Client: The target is the anti-sigma F factor antagonist from Lachnospiraceae, with this sequence: MQLNFDKVNNILIVSIEGEIDHHTAEEIRTRIEDEFYSLNVKNMIFDFSKVTFMDSSGIGMVIGRYKYVKNFGGKVVVAKVNETFDRIFKISGLYKIIKCYETLDEAVSAISGVIK

The starting design is a 71-residue minibinder: SMSPEELVKEMIKEGKGFLIVFYAQYRGKLSSETASKLKRAVLKGDIKAQEAILQKIADKDPDLLRDFLAD

Predicted complex (target, then binder):
Amino acid sequence: MQLNFDKVNNILIVSIEGEIDHHTAEEIRTRIEDEFYSLNVKNMIFDFSKVTFMDSSGIGMVIGRYKYVKNFGGKVVVAKVNETFDRIFKISGLYKIIKCYETLDEAVSAISGVIK
Amino acid sequence: SMSPEELVKEMIKEGKGFLIVFYAQYRGKLSSETASKLKRAVLKGDIKAQEAILQKIADKDPDLLRDFLAD
Repeated sequence: MQLNFDKVNNILIVSIEGEIDHHTAEEIRTRIEDEFYSLNVKNMIFDFSKVTFMDSSGIGMVIGRYKYVKNFGGKVVVAKVNETFDRIFKISGLYKIIKCYETLDEAVSAISGVIK
Repeated sequence: SMSPEELVKEMIKEGKGFLIVFYAQYRGKLSSETASKLKRAVLKGDIKAQEAILQKIADKDPDLLRDFLAD
């Protein structure tokens, strides 16, 4: 499992590569919390384009980040979700609290409430 | 702010039963047996069973359910 962070304005972009299970989910949570504090961000985007496997622990971890970020008044969204994980997110109810976007640019725009 | 009872009813109305199962299990706050019972109640559309299980969760740990609902 590989984890990469990018910052766009007050948004932390979390790119996950590989498998999310109960061991890796805890590592992801811890590293996200460290980066979220150190970069003084408010919002979060998960990039799922390179996730190859996710169990119930992965879904729970994402829900946990939603509650965590909401306590700071921020938003969490997901991006680049393939058809397999899209179905899982629908069934789990994740989309009732977290919106999904096809691209990172769309996700950033949605969080930012782009002013043109 | 919602009472625990109002929170449970709203979560069922919004279809968030599975959401709680995944989160509560991840937090280590829900046994596999209770999680399975809640999942089955959601799949069957058994509102009464969902209310009973969710009410017990809300009574023990209302923070677990806090902030899942839209404003």

Where does it sit?

Consultant: On a mostly helical surface, formed by target residues from Ser56 to Lys70 and from Ile91 to Ile97, where greasy side chains lie among serines, glycines and lysines. The binder meets it mainly with helices 2 and 5. All structures and outcomes here are computed predictions, with no laboratory measurement behind them.

Client: Take F18L/F22Y/K29E. In helix 2, binder Phe18 rests on target Ile91 and Ser92, and Phe22 on Ser56, Ile59 and Ser92. Binder Lys29, in a loop, has no steady contact. Is this variant deleterious to binding?

Consultant: No, it is predicted to be advantageous, and becomes the best design so far. Leu18 and Tyr22 keep the same partners, and Glu29 stays free. Binder Leu19 gains contact with target Gly93 but loses its backbone hydrogen bond to Ser92. Tyrosine may suit the serine-lined surroundings, though no mutation can be credited alone.

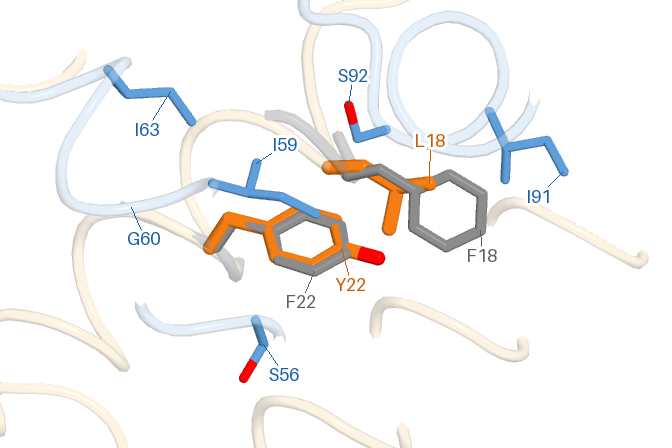
F22Y and F18L near target Ser56, Ile59, Ile91 and Ser92, with old side chains gray, new ones orange and target residues blue. Only one of the repeated predictions is pictured each time, with dashes for its possible hydrogen bonds; only those that persist from model to model count as bonds in the text.

Client: Binder Tyr26, in helix 2, lies against target Gly60 and Met61. With Y26D, would binding get stronger?

Consultant: Yes, it is predicted to strengthen, so Asp26 is carried forward. It still touches Gly60 and forms a salt bridge with target Arg29, suggesting that an acid suits this spot. Elsewhere, binder Leu43 meets Ile91 and binder Asp71 engages Tyr66 and Lys67, while binder Asp67 loses contacts with Lys67 and Lys70.

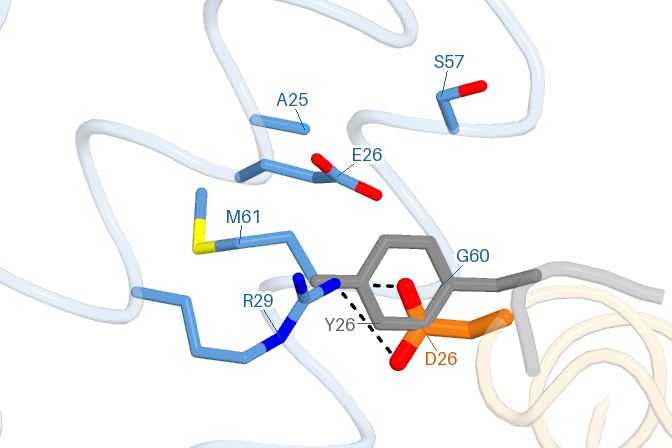
Y26D beside target Arg29, Gly60 and Met61.

Client: Say whether D26E/R40K hurts or helps. Binder Asp26 touches target Arg29 and Gly60, while Arg40, in helix 3, has no stable partner.

Consultant: It helps in the prediction, making this the best design so far. Glu26 keeps the same contacts and Lys40 makes no steady ones, so the contacts do not explain the gain.

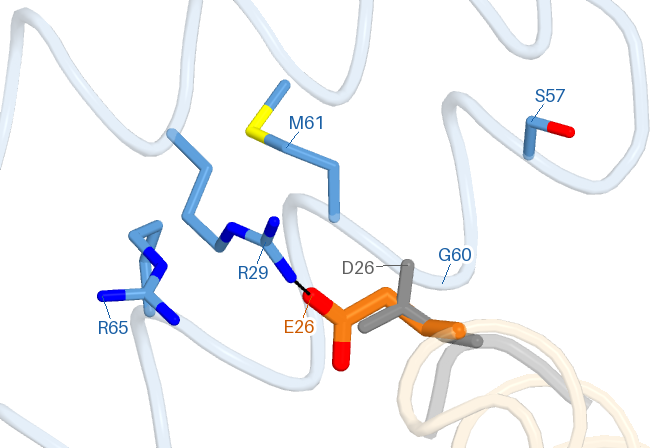
D26E near target Arg29, Gly60 and Met61.

Client: Binder Tyr22 covers target Ser56, Ile59 and Ser92. Rate Y22L: helps, hurts or neutral?

Consultant: It hurts predicted binding greatly, so Tyr22 stays. Leucine retains Ser56 and Ile59 but touches Ile63 in place of Ser92. A long, flat ring probably spans this patch better than a branched side chain.

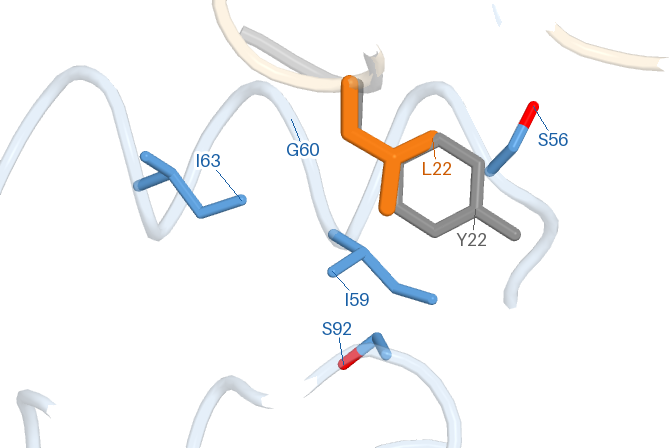
Y22L among target Ser56, Ile59, Ile63 and Ser92.

Client: Binder Gln25, also in helix 2, hydrogen-bonds to target Ser56. Does Q25E make the binder stick better?

Consultant: No, modelled binding is far worse, and Gln25 stays. Glu25 finds no steady partner. Binder Leu18 and Leu43 leave Ile91 and Asp71 loses its hydrogen bond to Tyr66, although binder Asp67 gains Lys70 and Phe68 gains Ile97. The neutral amide can donate a hydrogen bond, which a carboxylate cannot, and that may help seat the helix.

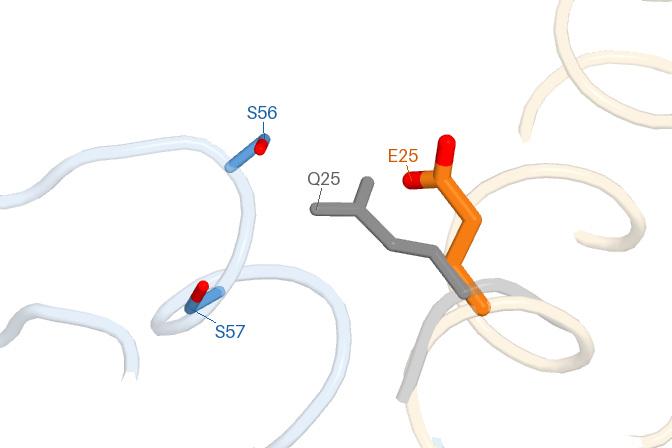
Q25E beside target Ser56 and Ser57.

Client: Binder Leu19 nestles against target Ile63, Gly93, Leu94 and Ile97. Tyr22 covers Ser56, Ile59 and Ser92, and Glu26 touches Arg29 and Gly60. Is L19F/Y22I/E26D deleterious?

Consultant: Yes, severely so in the prediction, and it is dropped. The binder has no reliable placement. Phenylalanine might crowd Leu19's site, and isoleucine removes the ring at 22, but their effects cannot be separated. Asp26 is a less likely cause, having been accommodated before.

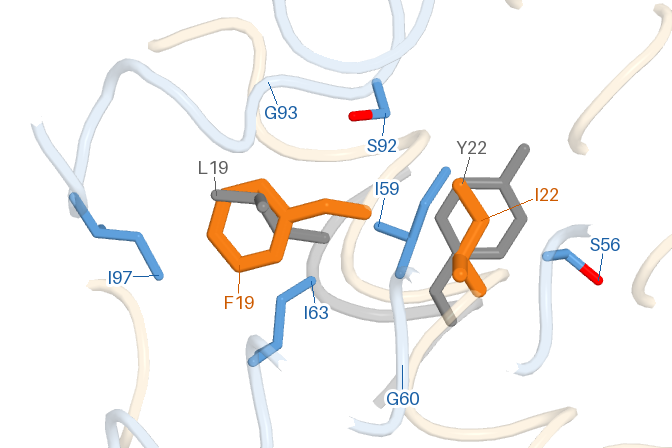
L19F and Y22I near target Ile59, Ile63, Ser92 and Ile97.

Client: Binder Gly15, in the loop before helix 2, grazes target Gly93 and Lys96. Lys16 leans on Lys96, and Tyr22 on Ser56, Ile59 and Ser92. Would G15L/K16H/Y22N strengthen binding?

Consultant: No, it is expected to weaken sharply, so none is kept. How the chains meet becomes uncertain. Losing the ring at 22 is again a suspect, though the loop may also need glycine's flexibility.

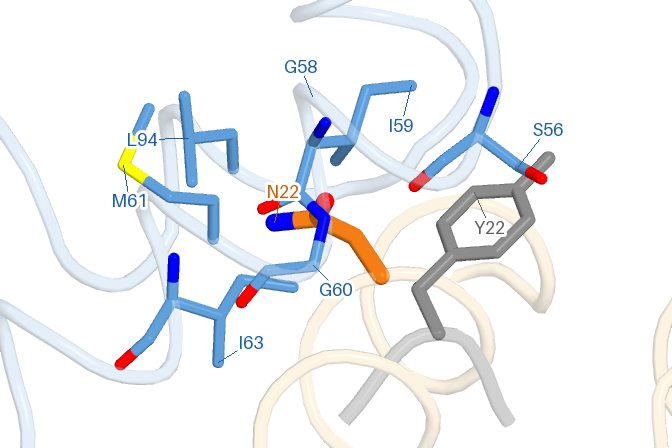
Y22N laid onto the earlier design's pose, near target Ser56, Ile59 and Gly60.

Client: Binder Tyr23, in helix 2, contacts target Ile63, Gly64 and Lys67. Phe68, in helix 5, touches Ile63 and Lys67. The terminal Asp71 hydrogen-bonds to Tyr66 and pairs with Lys67 and Lys70. Does Y23P/F68R/D71L hurt or help?

Consultant: It hurts badly in the model and is discarded, with no dependable bound arrangement. Each mutation could contribute: proline disrupts helices, arginine brings positive charge toward Lys67, and leucine cannot form salt bridges.

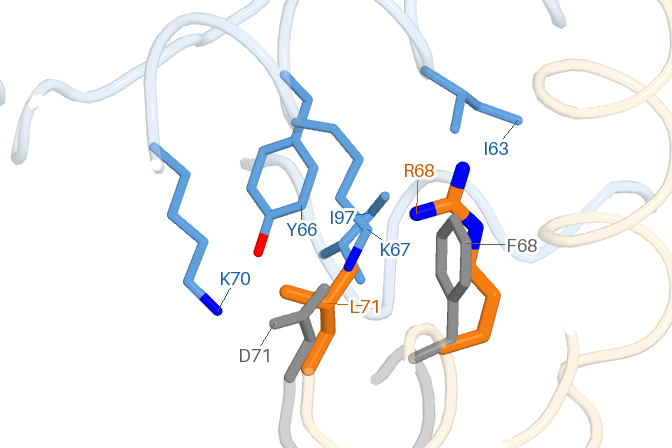
D71L and F68R laid onto the earlier design's pose, near target Ile63, Tyr66, Lys67 and Lys70.

Client: How do you rate K16L/E26L? Binder Lys16 rests on target Lys96, and Glu26 touches Gly60 and pairs with Arg29.

Consultant: It hurts predicted binding heavily and is set aside. The model cannot place the binder with confidence. Trading charged side chains for greasy ones near target Lys96 and Arg29 may be costly, but either mutation could be responsible.

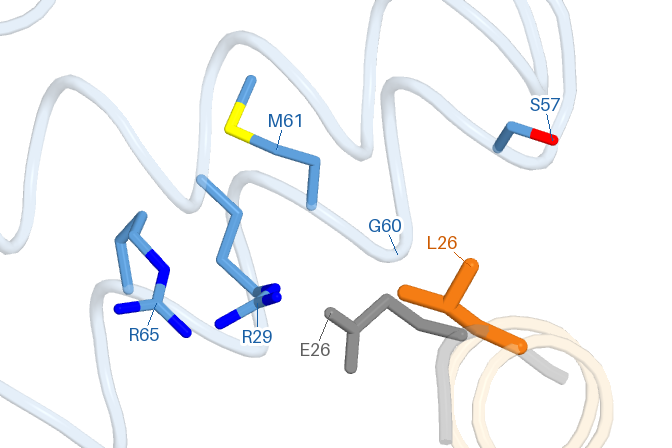
E26L near target Arg29, Gly60 and Met61.

Client: Binder Glu26 forms a salt bridge with target Arg29, and binder Asp67, in helix 5, with target Lys67. Does E26R/D67F improve binding?

Consultant: No, predicted binding is much worse, so both acids stay. No trustworthy complex emerges. Arg26 would face a like charge and Phe67 cannot pair with lysine, so poorer charge matching is a plausible cause.

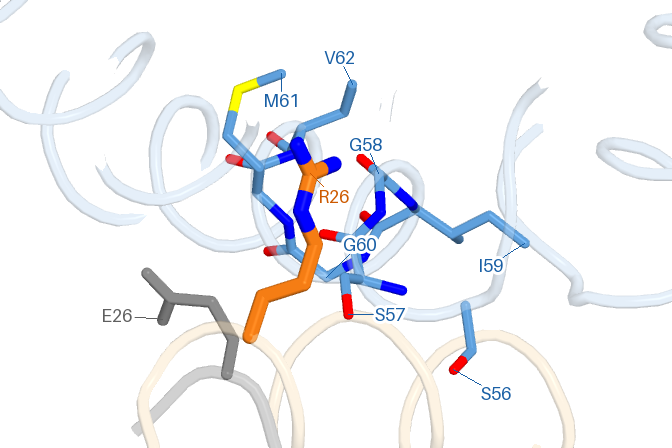
E26R laid onto the earlier design's pose, near target Ser57, Gly60 and Met61.

Client: Binder Leu18 sits against target Ile91 and Ser92. Is L18Q deleterious?

Consultant: Yes, strongly, according to the prediction, and Leu18 stays. This mutation alone leaves the binder's position unresolved. A polar amide is probably a poor cover for the hydrophobic Ile91.

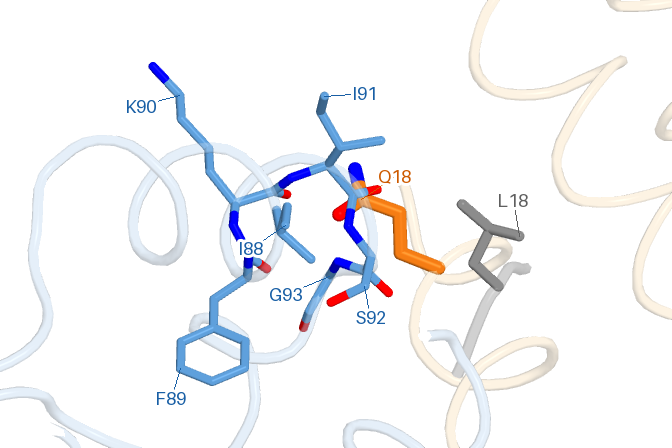
L18Q laid onto the earlier design's pose, beside target Ile91 and Ser92.

Client: If that same leucine, on target Ile91 and Ser92, is changed by L18H, does binding get stronger?

Consultant: No, computed binding weakens greatly, and leucine is retained. Again there is no convincing placement. Since phenylalanine occupies this spot in the starting design, the trouble is more likely histidine's polarity than its ring.

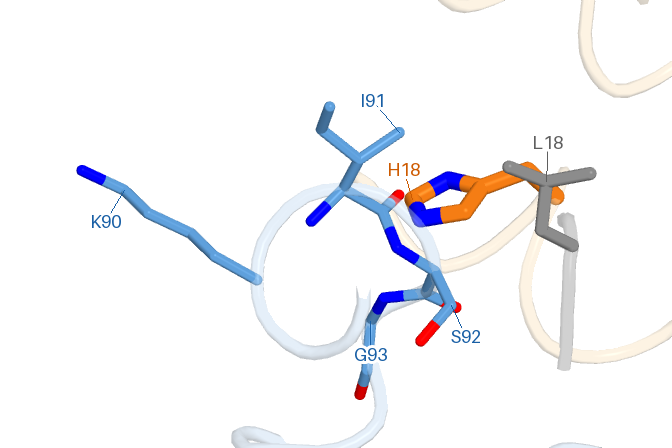
L18H laid onto the earlier design's pose, beside target Ile91 and Ser92.

Client: Binder Ala24, in helix 2, has no steady target contact, while Glu26 touches Arg29 and Gly60. Say whether A24Q/E26D hurts or helps.

Consultant: It helps predicted binding and becomes the best design so far. Gln24 has no lasting partner, and Asp26 touches Gly60 without the Arg29 salt bridge, while binder Asp67 gains one with target Lys70. That may contribute, but the contacts give no clear explanation. Both acids have now appeared at 26 in improved variants, so neither length is clearly preferable.

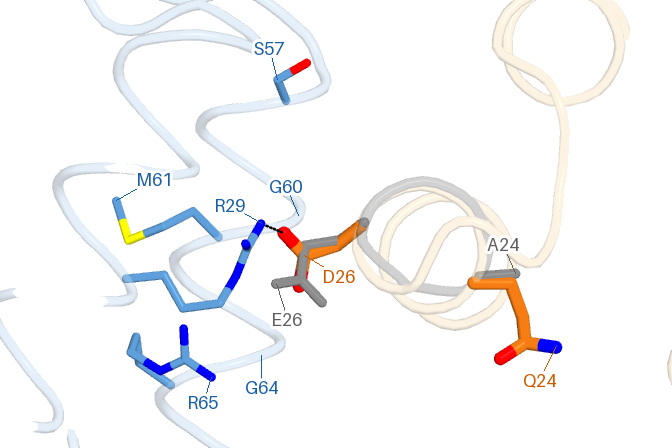
E26D and A24Q, with target Arg29, Gly60 and Met61.

Client: Rate G15Y/Y22W/D26I. Binder Gly15 skims target Gly93 and Lys96, Tyr22 covers Ser56, Ile59 and Ser92, and Asp26 touches Gly60.

Consultant: It hurts greatly in the prediction and is not kept. The binder has no well-defined position. All three side chains grow, so crowding is possible, as is a penalty for losing the acid. Tryptophan cannot be judged separately.

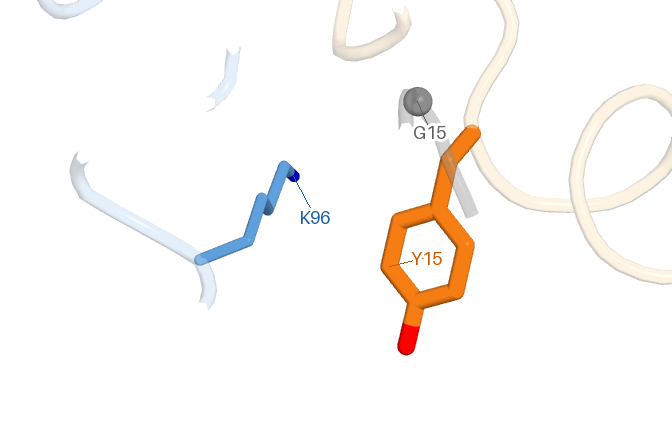
G15Y laid onto the earlier design's pose, near target Lys96.

Client: Binder Asp71 hydrogen-bonds to target Tyr66, touches Ile97 and forms salt bridges with Lys67 and Lys70. Gly15 only brushes Gly93 and Lys96. Does G15Q/D71W make the binder stick better?

Consultant: No, modelled binding is far worse, and the variant is dropped. Gln15 remains marginal. Trp71 lies on Tyr66 and Ile97 but loses the hydrogen bond and salt bridges, and binder Asp67 loses its pairing with Lys70. Those lost polar contacts are the likelier cause, though a cost from replacing glycine remains possible.

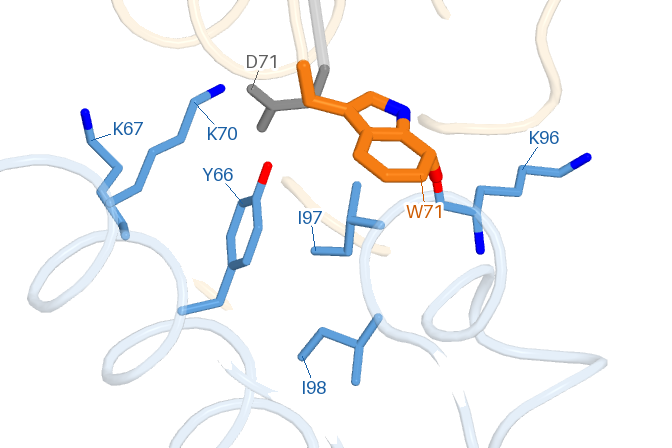
D71W near target Tyr66, Lys67, Lys70 and Ile97.

Client: Binder Phe68 presses against target Ile63 and Lys67. Is F68L deleterious?

Consultant: Yes, the predicted loss is large, so Phe68 stays. Leu68 merely grazes Ile97, and binder Asp71 loses its salt bridge with Lys67. The ring probably supplies reach that leucine lacks, and may steady the binder's tail.

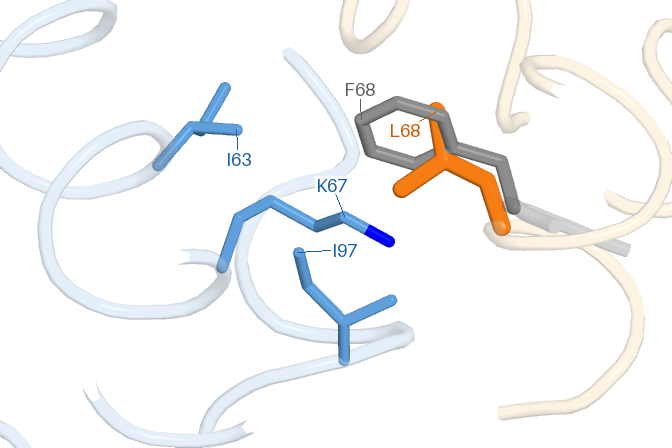
F68L near target Ile63, Lys67 and Ile97.

Client: Binder Glu14, in helix 1, makes only glancing contact with target Lys96. Would E14S strengthen binding?

Consultant: No, predicted binding stays about the same, and Glu14 is retained. Ser14 is just as peripheral, suggesting that this charge contributes little.

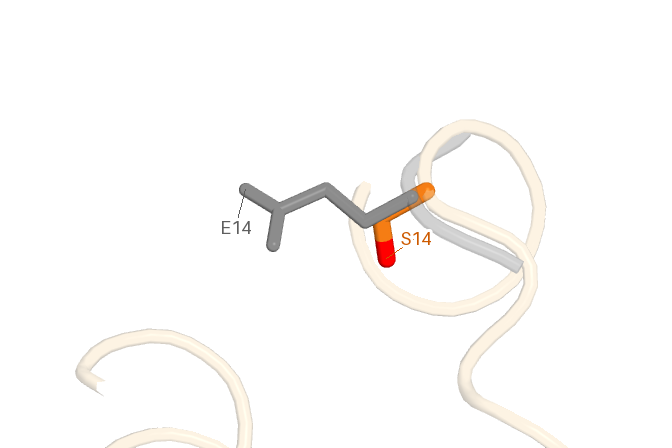
E14S, with no target residue close enough to be drawn.

Client: Which design is best overall?

Consultant: The one carrying F18L/F22Y/A24Q/Y26D/K29E/R40K relative to the start. It is predicted to bind far better, with a confidently modelled interface. Its sequence is: SMSPEELVKEMIKEGKGLLIVYYQQDRGELSSETASKLKKAVLKGDIKAQEAILQKIADKDPDLLRDFLAD

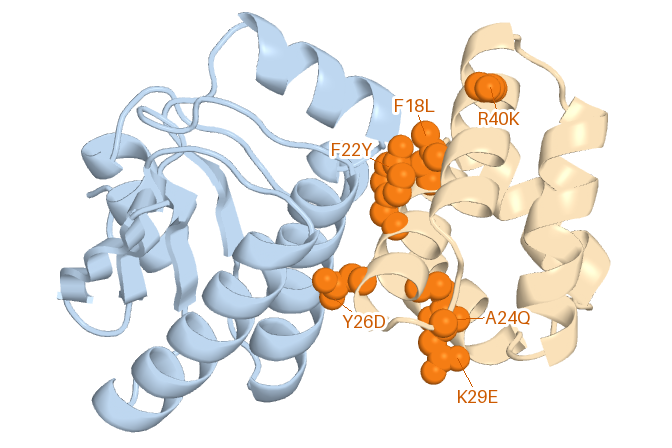
The whole final complex, with the target pale blue, the binder pale orange and side chains that differ from the start as orange spheres.

Client: So what does this target want from a binder?

Consultant: The predictions favor a hydrophobic face on helix 2, supported by polar contacts. That means a nonpolar residue at binder position 18 against target Ile91, a ring such as Tyr22 across Ser56, Ile59 and Ser92, neutral Gln25 at Ser56, and an acid at 26 near Gly60 and Arg29. Binder Leu19 and Tyr23 cover target Ile63, though neither is tested alone.

At the binder's C-terminal end, they favor aromatic Phe68 against Ile63 and Lys67, with Asp67 and Asp71 facing target Lys67 and Lys70, although evidence for those acids comes from combined mutations.

They argue against glutamine or histidine at 18, glutamate at 25 and leucine at 22 or 68. Less certainly, they disfavor replacing Gly15, putting proline in helix 2, or exchanging the interface acids for greasy or positive side chains.